Engineer: One aspartate stands out on this target. It carries a negative charge in the middle of a largely greasy patch, so a binder has to satisfy both. The target is the endoribonuclease YbeY from Bacillota, and the binder is a nanobody, numbered sequentially along the chain.

Target sequence: MEIMISYSDQKYCNEETEQLILKVLKKGAELQKLPEDAELGVLICGAERIHELNRDYRGIDAPTDVLSFALNEGEDYIPEEEKALGDIILNIDRAKEQAHMYGHSEEREMAYLSVHGFLHILGYDHYEAEEKKEMRKAEEDILGACGLQRVVTEGKIERKENETGEING

Starting binder: QVQLVESGGGLVQAGGSLRLSCAASGSTSSLYRMGWYRQAPGKERELVAAIRMILEKPYYADSVKGRFTISRDNAKNTVYLQMNSLKPEDTAVYYCAADDLLDKKTYWGQGTQVTVSS

Backbone model:
Amino acid sequence: MEIMISYSDQKYCNEETEQLILKVLKKGAELQKLPEDAELGVLICGAERIHELNRDYRGIDAPTDVLSFALNEGEDYIPEEEKALGDIILNIDRAKEQAHMYGHSEEREMAYLSVHGFLHILGYDHYEAEEKKEMRKAEEDILGACGLQRVVTEGKIERKENETGEING
Amino acid sequence: QVQLVESGGGLVQAGGSLRLSCAASGSTSSLYRMGWYRQAPGKERELVAAIRMILEKPYYADSVKGRFTISRDNAKNTVYLQMNSLKPEDTAVYYCAADDLLDKKTYWGQGTQVTVSS
């Protein structure tokens, strides 16, 4: 899988963060058995940029912790246009705040949000109990394979469900 | 509603250059991807180049890599295709397209003819 990481501002550039996100998303692609030529975009940003995107693309006038946009959904899918699966938008400042609030490492929280957005692009969902269980298992498998095992409180906060970019879907 | 207006097509000698422009107007705030398709007589429409609006990542078909460059002007919702080292095989009608994430539809321009003579 080819992964492109971009930043809304140079101040967010961080090699350790890049390597972490690359590691967990490449492992996720391997475990999900995606084609080697699949492509994924990641934008690392703050609250201001993700607020604009949430408003413009989701109709929600609020910041969030992560957004995901699947490119392989919709009525006019063109399968040979490019191998891009979609884009993940990570609010890095919010991830760090959530890590502090929940007692997680920043690495664990950033990895979780990245994997969560990734699985939504693949069509995982958590509105039904069975789908929720499947998604959480997939998250745990990916994070566990990267040495970033789930912590006790990681999935219990309603804000994560509202901040996944799937509020209407 | 999104309207797309192409310009810049024409006749050019092999090895020459052209620059296509596509200006988007209307409800453009949720446009996710813009790009260029082409269709030669008797062939299917094919993707030439595209750019994602959020990450600004360009994509190119293998047949145009290294010769064509896609770019955008964010302030004008305009996408450009710089076509260098043109070959007779590049002769086609070039269509601008834009994908909107809110209504999940693809909008198309009217097309502009590019003709590359030997």

Analyst: That aspartate is the target's D87, with Y57, F69 and L71 close by. In the starting model, the binder's Y32 (CDR1) and R52 (CDR2) both reach it, while I54 and L55 (CDR2) cover the greasy ground around it. Bear in mind that every structure and verdict here is a computed prediction; nobody has measured an affinity.

Engineer: The first round is S29T/T106P, in CDR1 and CDR3. What's the binding verdict?

Analyst: Indifferent: no real change is predicted, so the working design stays. T106 has a backbone H-bond to the target's D76. P106 loses it but still rests on D76 and adds Y77, which may even things out. T29 stays as marginal as S29 was.

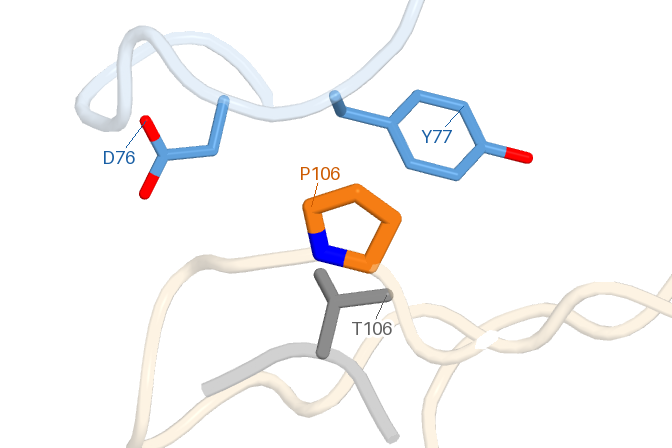
T106P beside the target's D76 and Y77, with the old side chain in gray, the new one in orange and the target's residues in blue. In every panel, a dashed line is a polar contact in that particular model; the text goes by what most predictions agree on, which may be fewer bonds.

Engineer: Next, L31F/L102M/K104H, one mutation in CDR1 and two in CDR3. Would they make the binder better?

Analyst: Probably not; it looks unchanged, and the working design stands. F31 keeps the backbone H-bond to the target's Y57, as expected of a bond that doesn't use the side chain. M102 settles more firmly against Y57, while H104 swaps a faint touch on G74 and E75 for one on Y77.

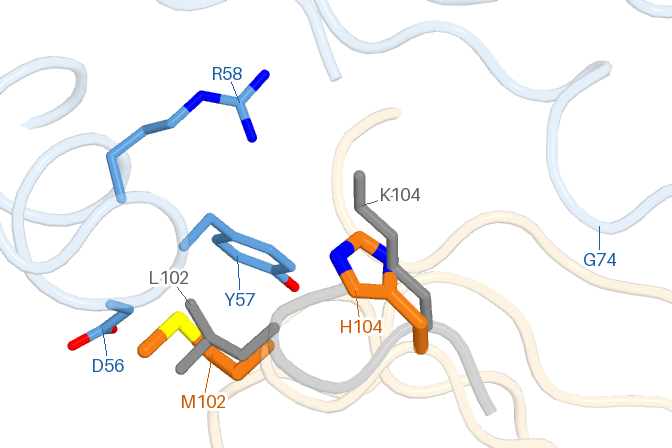
K104H and L102M, with the target's D56, Y57, R58 and G74.

Engineer: Now L31K/Y32V/L55H. Would this round strengthen how the binder grips the target?

Analyst: No, the predicted grip weakens badly, and the working design is kept. L55 lies against the target's G41, V42, L43 and D87, and Y32 covers Y57, F69 and L71 while H-bonding D87. With all three changed, the model can't place the binder reliably. Polar histidine probably suits that greasy strand poorly, but the round can't separate the three.

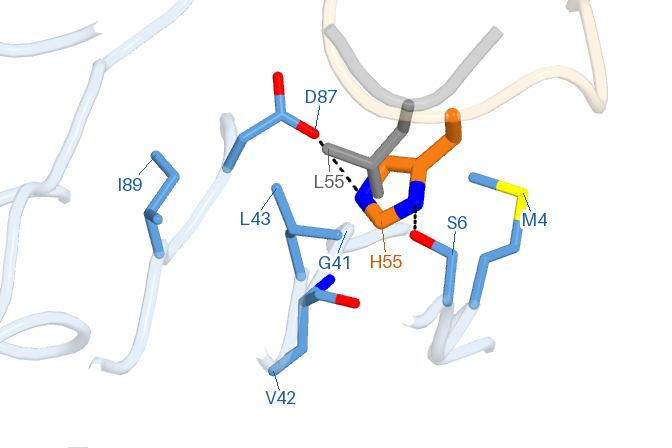
L55H, with the target's M4, S6, G41, V42, L43, D87 and I89.

Engineer: I54Q/L102F/K105R changes CDR2 once and CDR3 twice. Does the variant bind less well than the working design?

Analyst: Yes, far less well by prediction, so it is dropped. I54 fills a pocket formed by the target's L53, Y57 and F69. Glutamine is polar, a likely mismatch there. Again no dependable pose emerges, so the blame could be shared with F102 or R105.

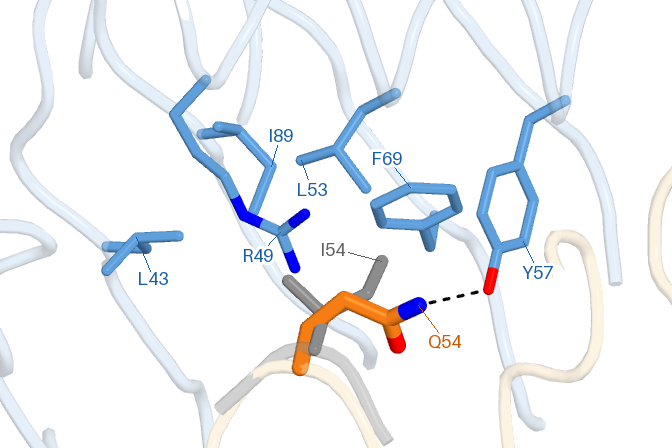
I54Q, with the target's L43, R49, L53, Y57, F69 and I89.

Engineer: What's the binding verdict on Y59L/L101I/T106D?

Analyst: Indifferent: no real change is expected, and the working design remains. I101 covers the target's Y57 and F69 just as L101 does, presumably because both are greasy and similar in size. L59 gains a firmer contact with E81, while D106 loses the backbone H-bond and brings a negative charge up to the target's D76.

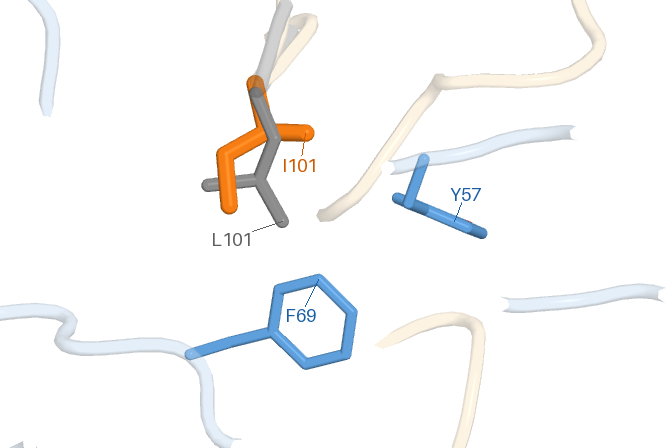
L101I, with the target's Y57 and F69.

Engineer: K57D/Y59V stays within CDR2. Would it make the binder better?

Analyst: Probably not; it looks worse, and the working design holds. D57 still touches the target's M4, as K57 does, and V59 has only a faint contact with E82 where Y59 brushes E80 and E81. The contacts say little, but trading a positive charge for a negative one may hurt beside a target this rich in acids.

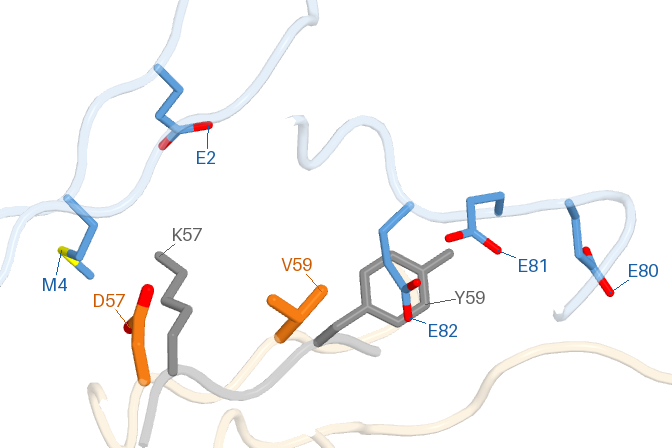
K57D and Y59V, with the target's E2, M4, E80, E81 and E82.

Engineer: Y32F/K104R takes the hydroxyl off the CDR1 tyrosine and swaps one CDR3 base for another. Would it strengthen the grip on the target?

Analyst: No, predicted binding stays roughly where it was, and so does the working design. F32 gives up the H-bond to the target's D87 and its packing on F69, but keeps Y57 and L71. Aromatic bulk may therefore count for more here than the hydroxyl, unless R104 is compensating.

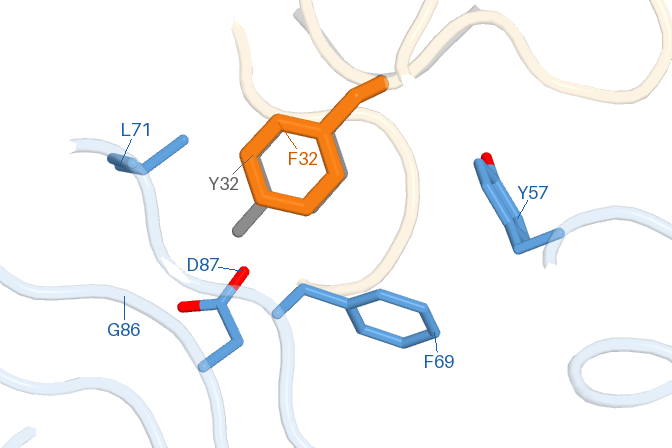
Y32F, with the target's Y57, F69, L71, G86 and D87.

Engineer: S29P/S30P/L55F puts two prolines in CDR1 and a larger ring in CDR2. Does this variant bind less well than the working design?

Analyst: Yes, less well by prediction, and it isn't carried forward. F55 keeps all of L55's contacts and adds the target's S6. Elsewhere, though, R33 loses its salt bridge with E81, and I54 trades Y57 for L43. The bulkier ring may be crowding its neighbours, but the prolines could be at fault too.

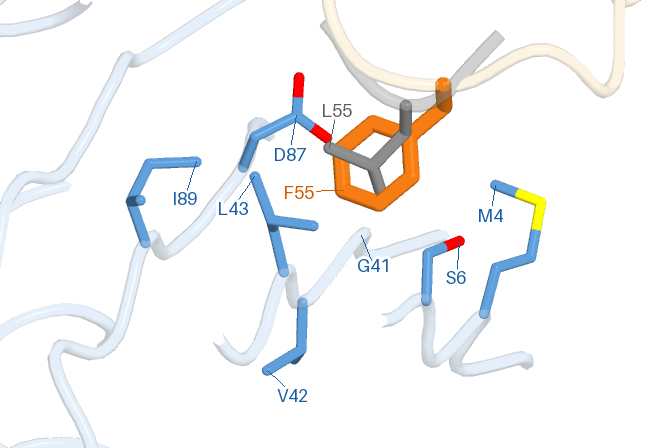
L55F, with the target's M4, S6, G41, V42, L43, D87 and I89.

Engineer: What's the binding verdict on L31N/L55G/L102V?

Analyst: Unfavorable: much weaker binding is predicted, so the working design stays. The model again finds no trustworthy placement. G55 has no side chain to cover the target's G41, V42 and L43, a plausible cause, though N31 and V102 arrive with it.

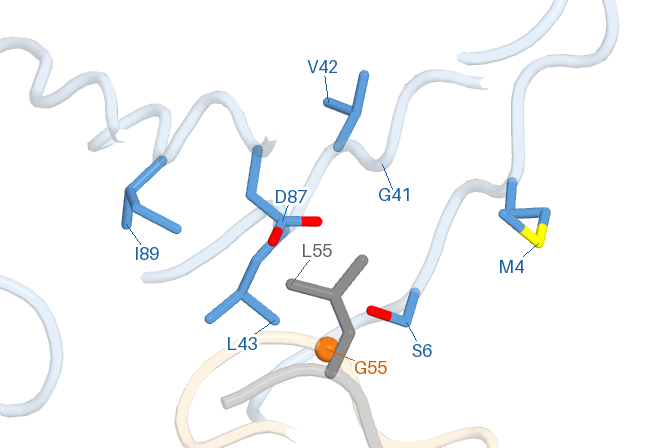
L55G, with the target's M4, S6, G41, V42, L43, D87 and I89.

Engineer: L55V/K57M/K104R, then. Would it make the binder better?

Analyst: Probably, yes, and it becomes the working design. V55 keeps the target's G41, V42, L43 and D87 and adds M4, while M57 holds M4 and gains E39. I54 also reaches I89. More greasy contact along this strand is the likely reason, though the mutations come as a set. R104 only grazes G74 and E75, much as K104 did.

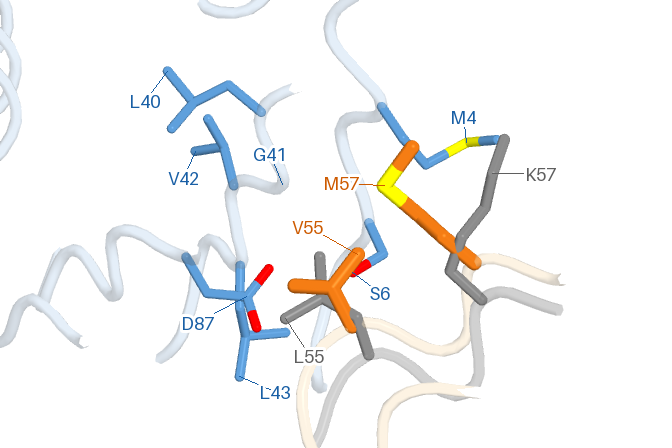
L55V and K57M, with the target's M4, S6, L40, G41, V42, L43 and D87.

Engineer: On that new background, M34R/R52T. Would it strengthen how the binder grips the target?

Analyst: Yes, predicted binding strengthens, and this is the new working design. R52 makes a salt bridge with the target's D87 and covers L71; T52 H-bonds D87 instead. Y59 moves onto L71 and A84. The smaller threonine may simply leave room for that, but R34 has no steady contact, so its share is unknown.

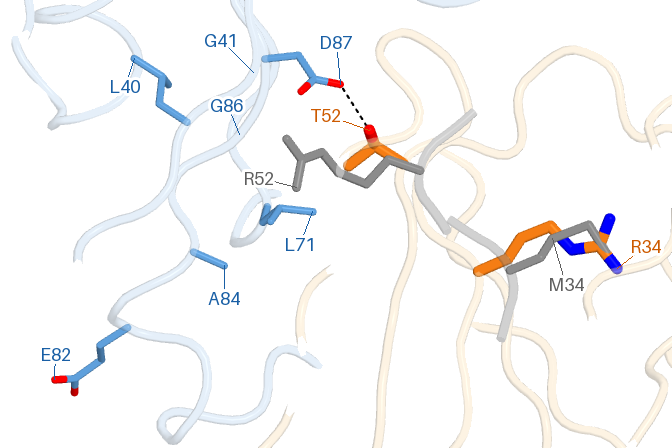
R52T and M34R, with the target's L40, G41, L71, E82, A84, G86 and D87.

Engineer: P58T/R104Q changes one residue in CDR2 and one in CDR3. Does it bind less well than the working design?

Analyst: Yes, less well by prediction, so it is set aside. T58 loses P58's light touch on the target's M4 and E39. Q104 stays near E75 but without arginine's positive charge, a likely cost beside an acid. Y32 also loses its H-bonds to the backbones of F69 and D87.

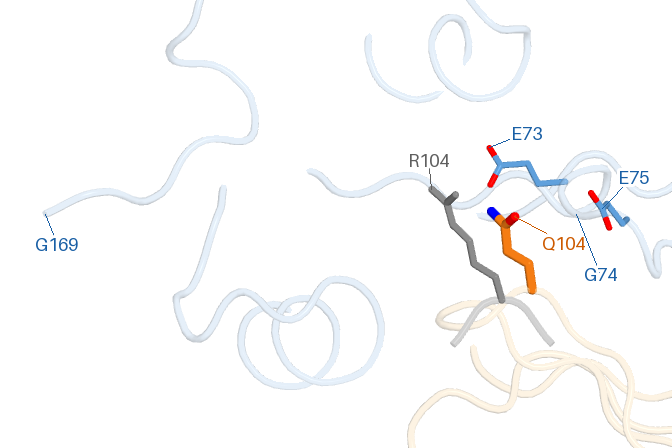
R104Q, with the target's E73, G74, E75 and G169.

Engineer: What's the binding verdict on S29H/T52N?

Analyst: Unfavorable: far weaker binding is predicted, and the working design stays. N52 still H-bonds the target's D87 but no longer packs on it. The whole pose shifts, and Y32 comes off Y57 and F69. Losing that aromatic contact probably matters, though which mutation triggers the shift is unclear.

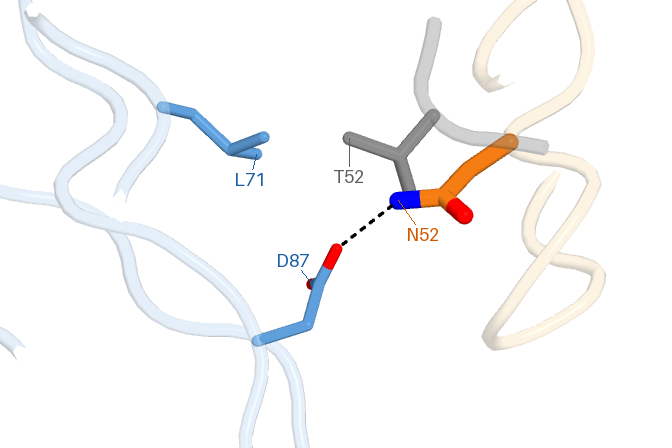
T52N, with the target's L71 and D87.

Engineer: E56G/D99L removes one acid from CDR2 and one from CDR3. Would it make the binder better?

Analyst: Probably, yes, and it takes over as the working design. D99 has no steady contact, whereas L99 lies against the target's E73, and R104 now forms a salt bridge with that same residue. R33 swaps its salt bridge with E81 for an H-bond to the backbone of L71. Fewer negative charges facing an acidic target is a reasonable explanation, but the two mutations aren't separated.

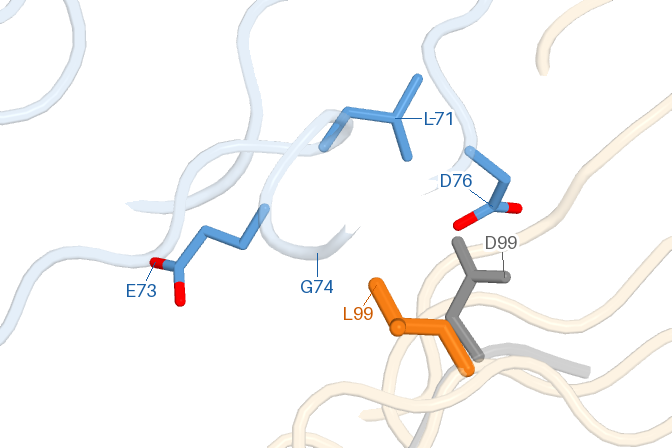
D99L, with the target's L71, E73, G74 and D76.

Engineer: Y32R/R33K/L101H reworks CDR1 and the CDR3 leucine. Would it strengthen the grip?

Analyst: No, the predicted grip weakens, and the working design is unchanged. R32 forms a salt bridge with the target's D87 but no longer covers Y57 and F69, so charge alone probably can't replace the aromatic ring. K33 loses R33's contacts with L71 and I78, and H101 loses E73.

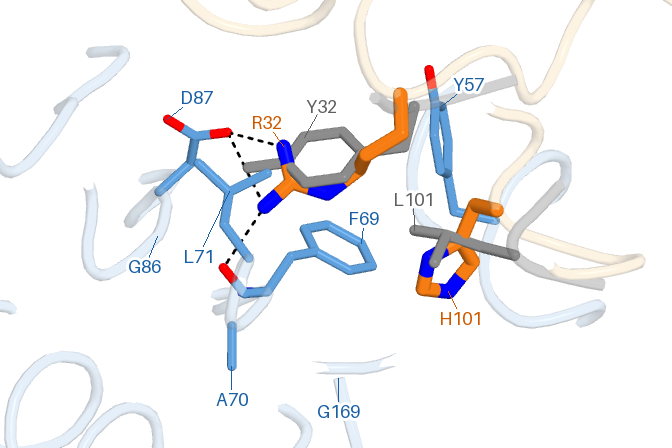
Y32R and L101H, with the target's Y57, F69, A70, L71, G86, D87 and G169.

Engineer: And I54L/L101F, greasy for greasy at both sites. Does it bind less well than the working design?

Analyst: Yes, far less well by prediction, so it isn't kept. L54 holds the target's L53, Y57 and F69 but loses I89. F101 gains R58 and gives up E73, while T52 comes away from D87. The altered side-chain shapes may not fit this packed site, though the contacts hardly account for so large a drop.

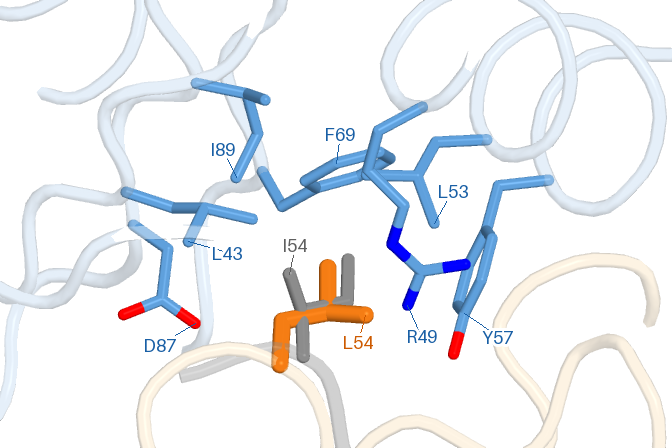
I54L, with the target's L43, R49, L53, Y57, F69, D87 and I89.

Engineer: So which design ends up on top?

Analyst: The one from the E56G/D99L round, which also carries L55V/K57M/K104R and M34R/R52T. It is predicted to be far better than the start.

Final binder: QVQLVESGGGLVQAGGSLRLSCAASGSTSSLYRRGWYRQAPGKERELVAAITMIVGMPYYADSVKGRFTISRDNAKNTVYLQMNSLKPEDTAVYYCAALDLLDRKTYWGQGTQVTVSS

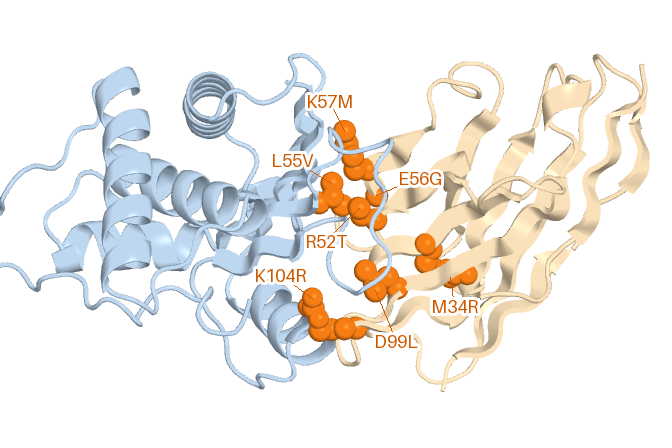
The whole final complex, with the target in pale blue, the binder in pale orange and the side chains that differ from the start as orange spheres.

Engineer: What does this target want from a binder, then?

Analyst: The predictions favor a greasy CDR2 edge. Position 55 wants a mid-sized aliphatic, valine or leucine, against the target's G41, V42 and L43; histidine, glycine and phenylalanine all appear in losing rounds. Position 54 favors isoleucine, since both glutamine and leucine coincide with large drops. At 57, methionine looks good and aspartate doesn't.

Around D87, keep an aromatic at 32, where phenylalanine seems tolerable, and a small H-bonding threonine at 52. Keep arginine at 33. In CDR3, 101 accepts leucine or isoleucine, and a base at 104 suits the acidic loop around E73 and E75, with leucine at 99 beside it. Position 106 is forgiving.

Avoid polar side chains in the greasy pocket and extra acids facing this acidic surface. Most of these mutations travel in groups, so treat each preference as a lead to test singly.